Student: What surface of the target does this binder cover?

Tutor: It covers a mostly helical patch, with adjoining loop residues, on a transcriptional regulatory protein from Christensenella. Valines and aromatic side chains lie there among charged ones. All the structures and binding outcomes here come from computation, not measurement.

Student: The target sequence is: MGGWVPAIKRRKDGTFMRIMVDNLAVDIDNRTVRRGDEDIRLTAKEYEVLKYLALHKDKIVSRAELLEHVWDCDYDCFSNVVDVYIRFLRAKIDDGHQKKLIKTFRKQGYSLTA

The starting antibody Fv is: VH: QVQLQESGPGLVKPSETLSLTCTVSGFTYEYPFDHWVRQAPGKGLEWLGVIFMGESSYYNTPFTSRLTISVDTSKNQFSLKLSSVTAADTAVYYCARYEDRAFAHWGQGTLVTVSS VL: EIVLTQSPDFQSVTPKEKVTITCRASQSVDTELHWYQQKPDQSPKLLIKHATTLESGIPSRFSGSGSGTDFTLTINSLEAEDAATYYCQQTEDLPLTFGQGTKLEIK

Structure prediction before any mutation:
Amino acid sequence: MGGWVPAIKRRKDGTFMRIMVDNLAVDIDNRTVRRGDEDIRLTAKEYEVLKYLALHKDKIVSRAELLEHVWDCDYDCFSNVVDVYIRFLRAKIDDGHQKKLIKTFRKQGYSLTA
Amino acid sequence: QVQLQESGPGLVKPSETLSLTCTVSGFTYEYPFDHWVRQAPGKGLEWLGVIFMGESSYYNTPFTSRLTISVDTSKNQFSLKLSSVTAADTAVYYCARYEDRAFAHWGQGTLVTVSS
Amino acid sequence: EIVLTQSPDFQSVTPKEKVTITCRASQSVDTELHWYQQKPDQSPKLLIKHATTLESGIPSRFSGSGSGTDFTLTINSLEAEDAATYYCQQTEDLPLTFGQGTKLEIK
Repeated sequence: MGGWVPAIKRRKDGTFMRIMVDNLAVDIDNRTVRRGDEDIRLTAKEYEVLKYLALHKDKIVSRAELLEHVWDCDYDCFSNVVDVYIRFLRAKIDDGHQKKLIKTFRKQGYSLTA
Repeated sequence: QVQLQESGPGLVKPSETLSLTCTVSGFTYEYPFDHWVRQAPGKGLEWLGVIFMGESSYYNTPFTSRLTISVDTSKNQFSLKLSSVTAADTAVYYCARYEDRAFAHWGQGTLVTVSS
Repeated sequence: EIVLTQSPDFQSVTPKEKVTITCRASQSVDTELHWYQQKPDQSPKLLIKHATTLESGIPSRFSGSGSGTDFTLTINSLEAEDAATYYCQQTEDLPLTFGQGTKLEIK
């Protein structure tokens, strides 16, 4: 059974879910993203794509899965919008870094992985 | 400074293909996102689509069957082709480029008239 | 598709007065709302990005406010050169969309 652990603010001790991929930190409760010491500003849609990939870190996430989860599209919704948003994310997260964390798997989708 | 300039024929016959080129010069972001926007005479701005360096494009819904945006990286150019034009496609066509997800850079615009 | 509705469509204004133009989004665009000025026969010019950030080289009499669905462009002391059409635009989601425009004329 594949596990997905959502970050929630209802933890009574106030602890936050943070997902690390190499030096990338995705803080789910605060909706903040850092790579190393750099704070990264994302739009709401960019953040939702990154969050979904981070929650499924090291797994391949299909374009259809991202469309359904982030854009609330069903099987009838085909769009290049996912590919464009992956490139928006790469411009902010991977460009300028030697280690690229957003990987393309042709015909399968994308993964956030070290 | 980034500079964009549209070029192409100012007159196109109905049912033919409108073809424009945007030439980009100056300092650029490593992986730019290039857009086309148009404005019919006396009307507002209408976004047509975006392309990233020959990978993926996204076209506004009304244009998905008629619009092609392409890139020629060797010439620092990106192009618009709009097929099967009518008088409704008469407009000033702008190329534009993002800087931090806002259109900080626009070409001067070129009027394309679809002759009746 | 996110629809942006500006108000008013047209306003005749007196120099040195304060002018407000509003933009309402059909769904939240967070702060991804930008303002452009367009003078006759010219390209649009970016004034405000991300709802509140003044673009370099733009006079400080221009300011922006809002988030979510309701946004305002303010010109605090109108100058004659500010006669133009103003557009809001969102970049939160594709397709990108513009408001219908607000035309300011000088009385």

How do they meet?

Tutor: With each chain numbered sequentially, heavy-chain Tyr31, Phe33 and Phe52 gather around target Arg87, while heavy-chain Arg101 pairs with target Glu46. Light-chain Glu32 and Asp93 form salt bridges with target Arg41 and Lys45, respectively, and light-chain Leu94 rests on target Val81, Val84 and Tyr85. This design is our first reference.

Student: Can you tell me whether heavy-chain p.Phe33Met damages the interface?

Tutor: No, binding likely holds. In CDR-H1, methionine lies against target Arg87 and Phe88 as phenylalanine does, so a flexible hydrophobic side chain seems able to replace the ring. Elsewhere, heavy-chain Phe52 and Tyr58 gain contact with target Val84, while the light chain loses hydrogen bonds to target Lys45 and Trp71. The reference stays.

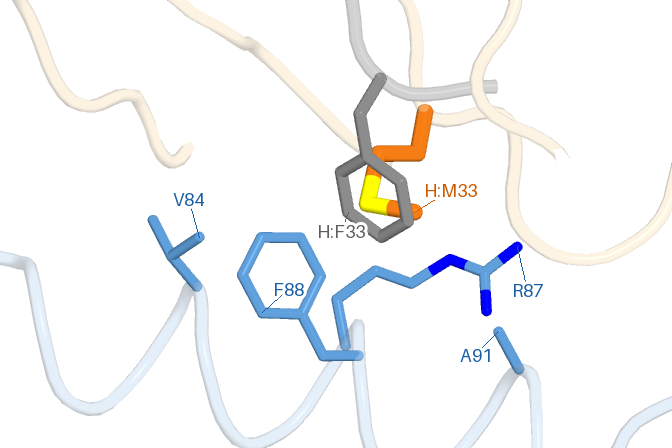
Heavy-chain p.Phe33Met, with the old side chain gray, the new one orange, and target Val84, Arg87, Phe88 and Ala91 blue. These views use one predicted model apiece and draw its polar contacts as dashes; the discussion ignores those that don't recur across predictions.

Student: What happens to binding if we go with heavy-chain p.Ser56Tyr and light-chain p.Leu94Ile?

Tutor: Predicted binding gets weaker. In the reference, Ser56 in CDR-H2 hydrogen-bonds to target Asp83, and Leu94 in CDR-L3 covers a hydrophobic patch. The variant cannot be placed reliably, so its contacts are unknown. Tyrosine's bulk, isoleucine's different branching or both could be responsible.

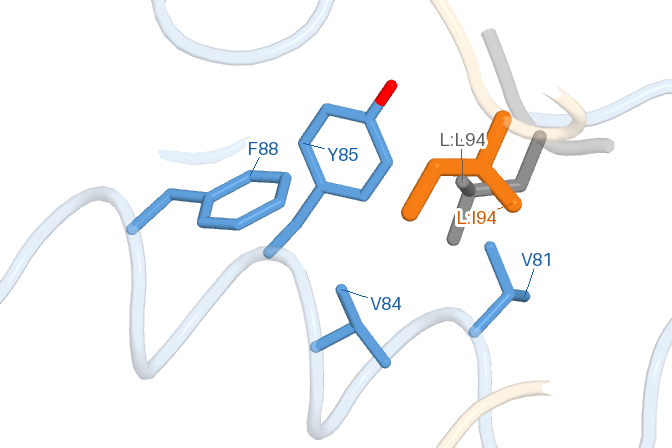
Light-chain p.Leu94Ile beside target Val81, Val84, Tyr85 and Phe88.

Student: Compared with the reference, does heavy-chain p.Ser57Thr improve binding?

Tutor: No, modelled binding declines. Ser57 in CDR-H2 uses its backbone to hydrogen-bond to target Asn80. Threonine could in principle do the same, but its extra methyl group may disturb the loop. There is no trustworthy model of the variant's complex to check that against.

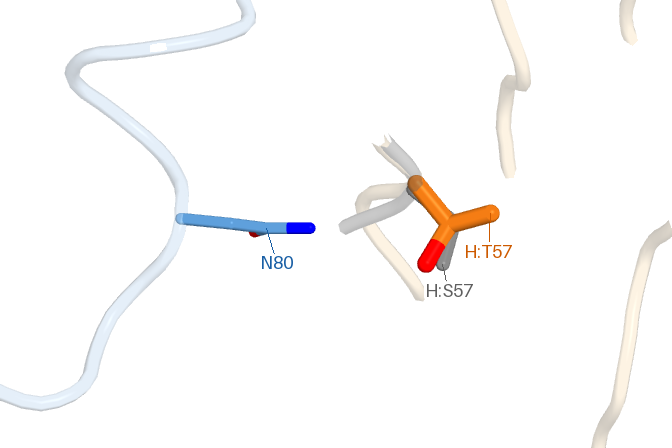
Heavy-chain p.Ser57Thr beside target Asn80.

Student: Does heavy-chain p.Ser56His weaken or strengthen the association?

Tutor: It is predicted to weaken it. Serine sits against target Asp83 as well as hydrogen-bonding to it, and where histidine would settle is uncertain. Both variants with a ring here fare worse, which suggests limited room, though only this one isolates the position.

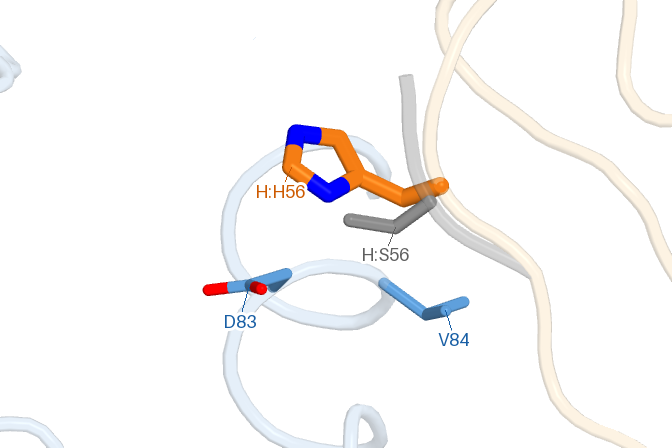
Heavy-chain p.Ser56His, overlaid on the reference pose, with target Asp83 and Val84.

Student: If heavy-chain p.Met53Asp and p.Arg101Lys were adopted, would they be worth keeping?

Tutor: Yes, computed binding improves. Met53 in CDR-H2 has no consistent target contact, whereas aspartate forms a salt bridge with target Arg87. In CDR-H3, lysine keeps arginine's salt bridge to target Glu46, gives up contacts with target Tyr85 and Phe88, and lies against target Lys92 despite their like charges. Heavy-chain Phe52 and Tyr58 also gain contact with target Val84. The new charge pair may help, but neither substitution can be credited alone. Both enter the reference.

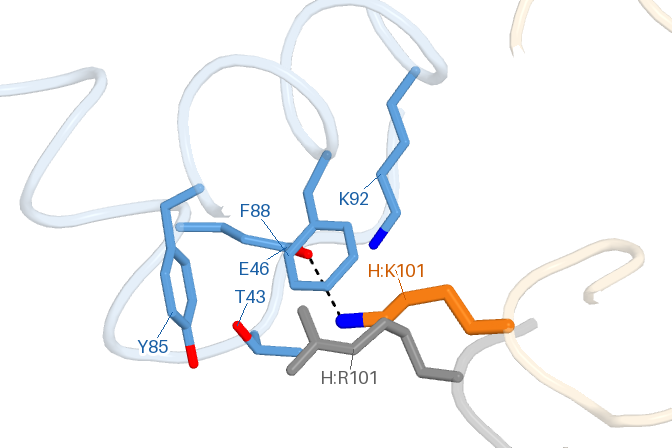
Heavy-chain p.Arg101Lys among target Thr43, Glu46, Tyr85, Phe88 and Lys92.

Student: Would dropping light-chain p.Glu32Arg from the panel mean missing a better binder?

Tutor: No, drop it; binding is expected to decline. Glu32 in CDR-L1 pairs with target Arg41 and touches target Thr43. Arginine would put a positive charge near another, so repulsion is plausible, although the variant's placement is too uncertain to show it.

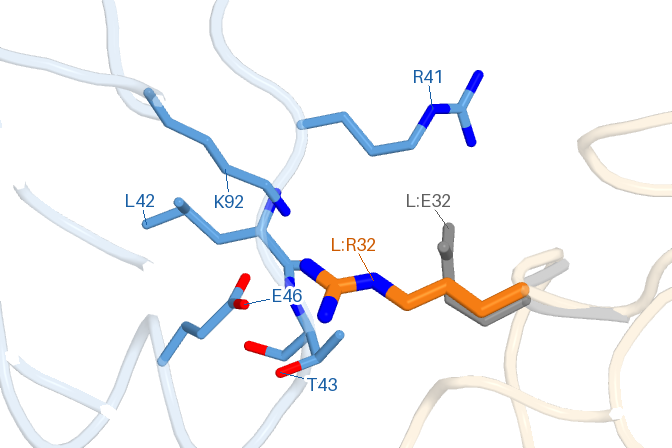
Light-chain p.Glu32Arg, overlaid on the reference pose, with target Arg41, Leu42, Thr43, Glu46 and Lys92.

Student: Does light-chain p.Glu32Trp damage the interface?

Tutor: No, it likely benefits binding, and by a large margin. Tryptophan gives up the salt bridge but spreads across target Arg41, Leu42 and Thr43, while light-chain Asp30 takes over pairing with that arginine. The broad ring apparently covers this loop better, with a neighbor still satisfying the charge. This variant becomes the reference.

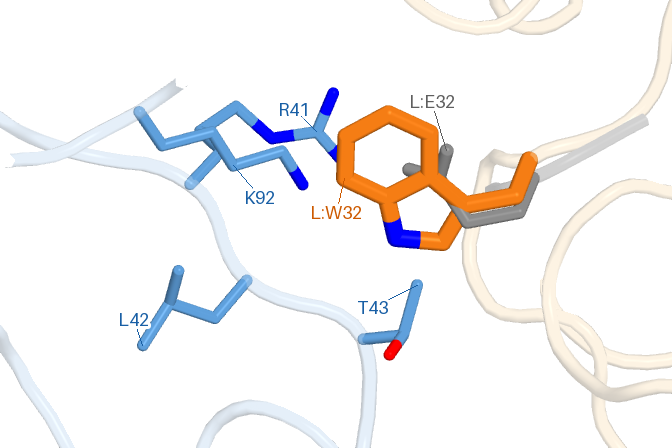
Light-chain p.Glu32Trp beside target Arg41, Leu42, Thr43 and Lys92.

Student: What happens to binding with heavy-chain p.Lys101Met?

Tutor: Very little; the prediction is roughly unchanged. In this reference, lysine pairs with target Glu46 and touches target Thr43 and Lys92. Methionine keeps only the contact with Lys92. Losing an attraction may be offset by removing a positive charge near that target lysine. We keep Lys101.

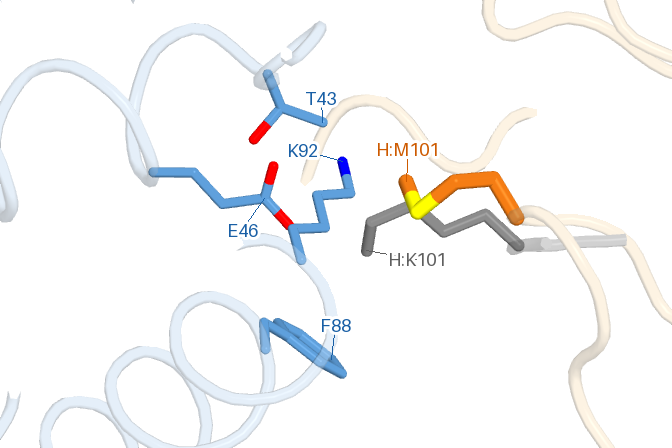
Heavy-chain p.Lys101Met among target Thr43, Glu46, Phe88 and Lys92.

Student: Does the heavy-chain p.Tyr98Met version bind better than the reference?

Tutor: Yes, predicted binding improves. Both side chains at this CDR-H3 position only graze target Phe88, and heavy-chain Lys101 loses its contact with target Thr43, so the contacts do not explain the gain. Met98 is carried into the reference.

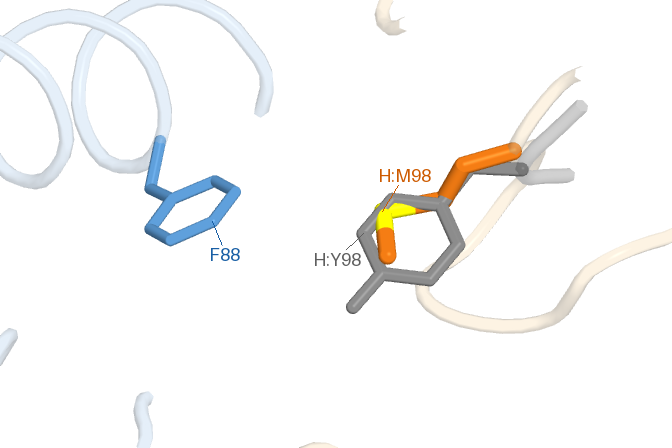
Heavy-chain p.Tyr98Met beside target Phe88.

Student: Do heavy-chain p.Tyr58Gln and p.Lys101Tyr together weaken or strengthen the association?

Tutor: They weaken it greatly in the prediction. Tyr58 in CDR-H2 lies across target Asn80, Val81 and Val84; glutamine reaches only Val81, hydrogen-bonding to its backbone. At heavy-chain position 101, tyrosine still touches target Phe88 and Lys92 but replaces the salt bridge to target Glu46 with a hydrogen bond. Heavy-chain Asp53 regains its pairing with target Arg87, which the current reference lacks. Lost aromatic coverage and the lost charge pair could both contribute to the decline.

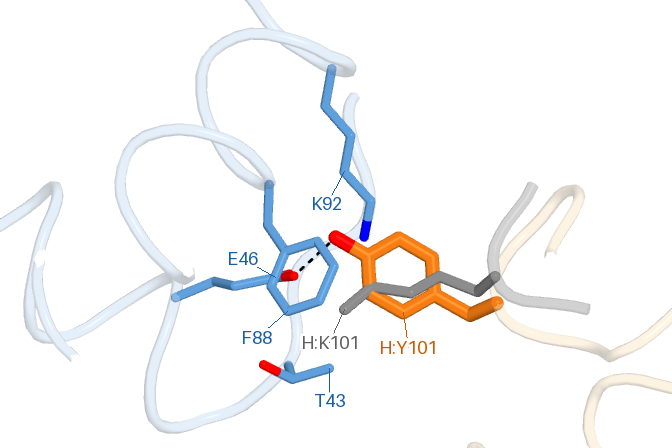
Heavy-chain p.Lys101Tyr among target Thr43, Glu46, Phe88 and Lys92.

Student: Would heavy-chain p.Tyr31Lys be worth keeping for binding purposes?

Tutor: Not especially; computed binding barely changes. In the reference, this CDR-H1 residue hydrogen-bonds to target Arg87 through its backbone, and lysine does likewise. That may be why the side chain matters little. Tyr31 stays.

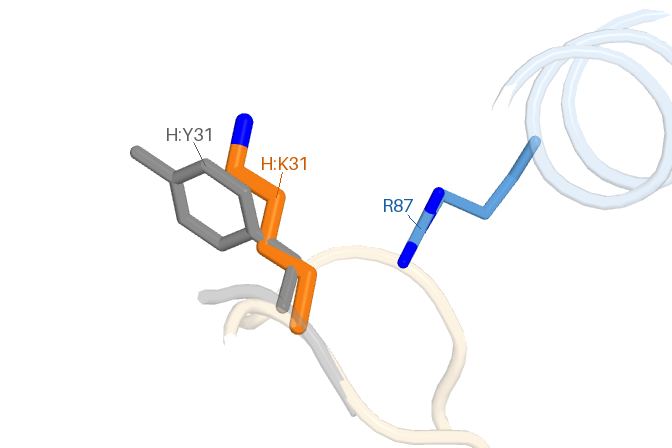
Heavy-chain p.Tyr31Lys beside target Arg87.

Student: If I leave out heavy-chain p.Phe33Asp, am I missing a better binder?

Tutor: No, predicted binding declines. Phenylalanine now rests against target Arg87, Phe88 and Ala91, whereas aspartate merely brushes Phe88 and forms no salt bridge with Arg87. Nearby contacts shift too, including loss of the heavy-chain Tyr31 backbone bond. Since methionine is tolerated in the starting design, this position seems to need hydrophobic bulk.

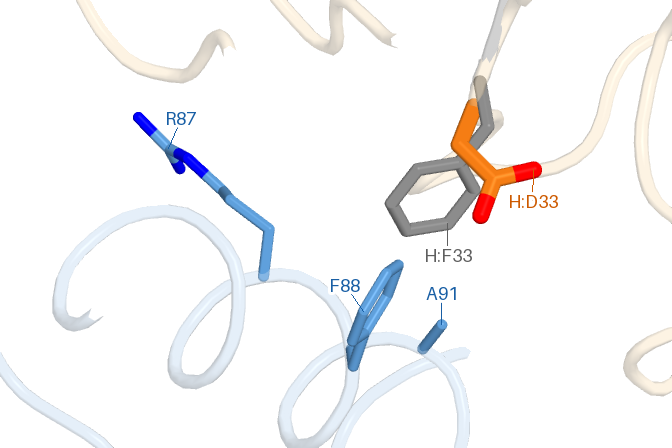
Heavy-chain p.Phe33Asp beside target Arg87, Phe88 and Ala91.

Student: Can you tell me whether heavy-chain p.Phe52Trp harms the interface?

Tutor: Yes, binding likely suffers. Either ring in CDR-H2 contacts target Asp83, Val84 and Arg87, so the direct contacts offer no explanation. However, heavy-chain Tyr31 trades its backbone bond to target Arg87 for simple packing, and heavy-chain Glu30 approaches the like-charged target Asp95 while pairing with target Lys100. The larger ring may nudge the neighboring loop unfavorably.

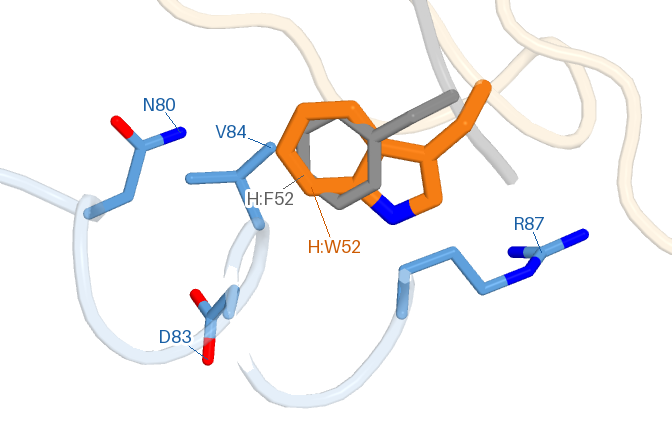
Heavy-chain p.Phe52Trp among target Asn80, Asp83, Val84 and Arg87.

Student: What happens if we go with heavy-chain p.Tyr31Trp?

Tutor: Nothing really; modelled binding is about the same. Tryptophan preserves the backbone hydrogen bond to target Arg87, as lysine does. Such different side chains faring alike supports a mainly backbone role here. The reference is unchanged.

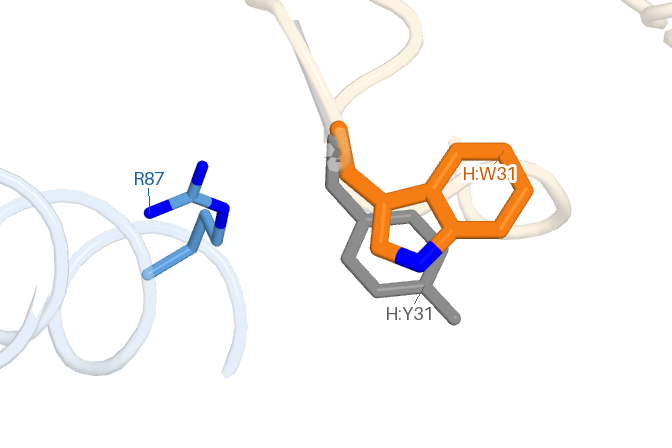
Heavy-chain p.Tyr31Trp beside target Arg87.

Student: Against the reference, does combining heavy-chain p.Phe52Asp and p.Lys101Tyr improve binding?

Tutor: No, it is predicted to decline. Asp52 forms a salt bridge with target Arg87, as does neighboring Asp53, but it loses the ring's contacts with target Asp83 and Val84. Heavy-chain Tyr58 also lets go of target Asn80 and Val84, and Tyr101 again offers target Glu46 a hydrogen bond in place of a salt bridge. The added charge pairs seem not to repay these losses, though neither substitution is isolated.

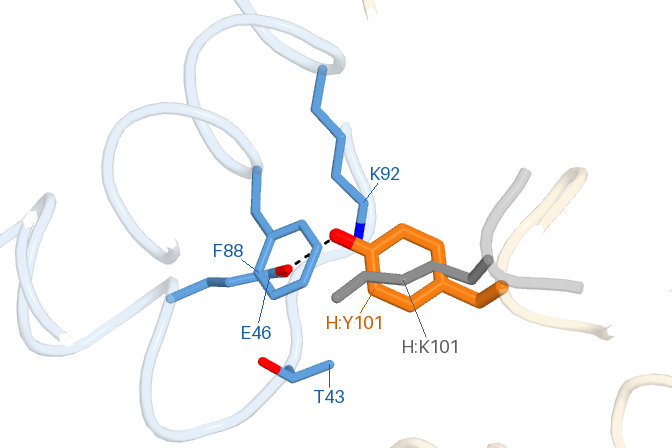
Heavy-chain p.Lys101Tyr with target Thr43, Glu46, Phe88 and Lys92.

Student: Does heavy-chain p.Phe33Met with light-chain p.Asp93Asn weaken or strengthen the association?

Tutor: It weakens the computed association. Methionine keeps contact with target Arg87 and Phe88 but misses Ala91, and nearby heavy-chain contacts shift. In CDR-L3, asparagine retains the hydrogen bond to target Tyr85 but, being neutral, loses the salt bridge to target Lys45. That loss is a reasonable suspect, although methionine's harmlessness in the starting design may not carry over to this reference.

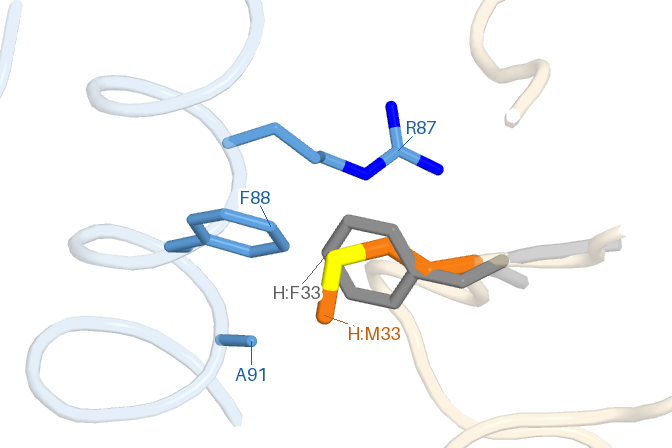
Heavy-chain p.Phe33Met beside target Arg87, Phe88 and Ala91.

Student: Which design ranks best overall?

Tutor: The one carrying heavy-chain p.Met53Asp, p.Tyr98Met and p.Arg101Lys with light-chain p.Glu32Trp. It is predicted to bind far better than the start, and its interface is modelled with confidence.

Its sequence is: VH: QVQLQESGPGLVKPSETLSLTCTVSGFTYEYPFDHWVRQAPGKGLEWLGVIFDGESSYYNTPFTSRLTISVDTSKNQFSLKLSSVTAADTAVYYCARMEDKAFAHWGQGTLVTVSS VL: EIVLTQSPDFQSVTPKEKVTITCRASQSVDTWLHWYQQKPDQSPKLLIKHATTLESGIPSRFSGSGSGTDFTLTINSLEAEDAATYYCQQTEDLPLTFGQGTKLEIK

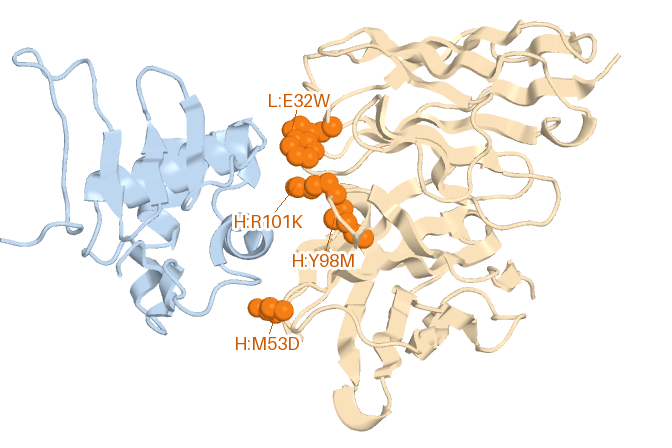
The whole final complex, with the target pale blue, the binder pale orange, and side chains that differ from the start as orange spheres.

Student: What does this target want from a binder?

Tutor: The predictions favor broad hydrophobic contact flanked by matching charges. On the light chain, that means tryptophan at 32 over target Arg41 to Thr43 and leucine at 94 against target Val84 and Tyr85, with aspartates at 30 and 93 facing target Arg41 and Lys45.

On the heavy chain, they favor hydrophobic bulk at 33, phenylalanine at 52 and probably tyrosine at 58, together covering the target's helical face from Asn80 to Ala91. Serine suits 56 and 57, and methionine beats tyrosine at 98 for unclear reasons. Asp53 and Lys101 are favored as a pair, although only the lysine keeps its salt bridge in the best design, and methionine does about as well at 101. Position 31 tolerates varied side chains.

The predictions argue against arginine at light-chain 32 and, on the heavy chain, against aspartate at 33, a larger ring at 52, rings at 56 or threonine at 57. Every variant that trades the aromatic contacts at heavy-chain 33, 52 or 58 for a polar side chain fares worse, even when a new salt bridge appears.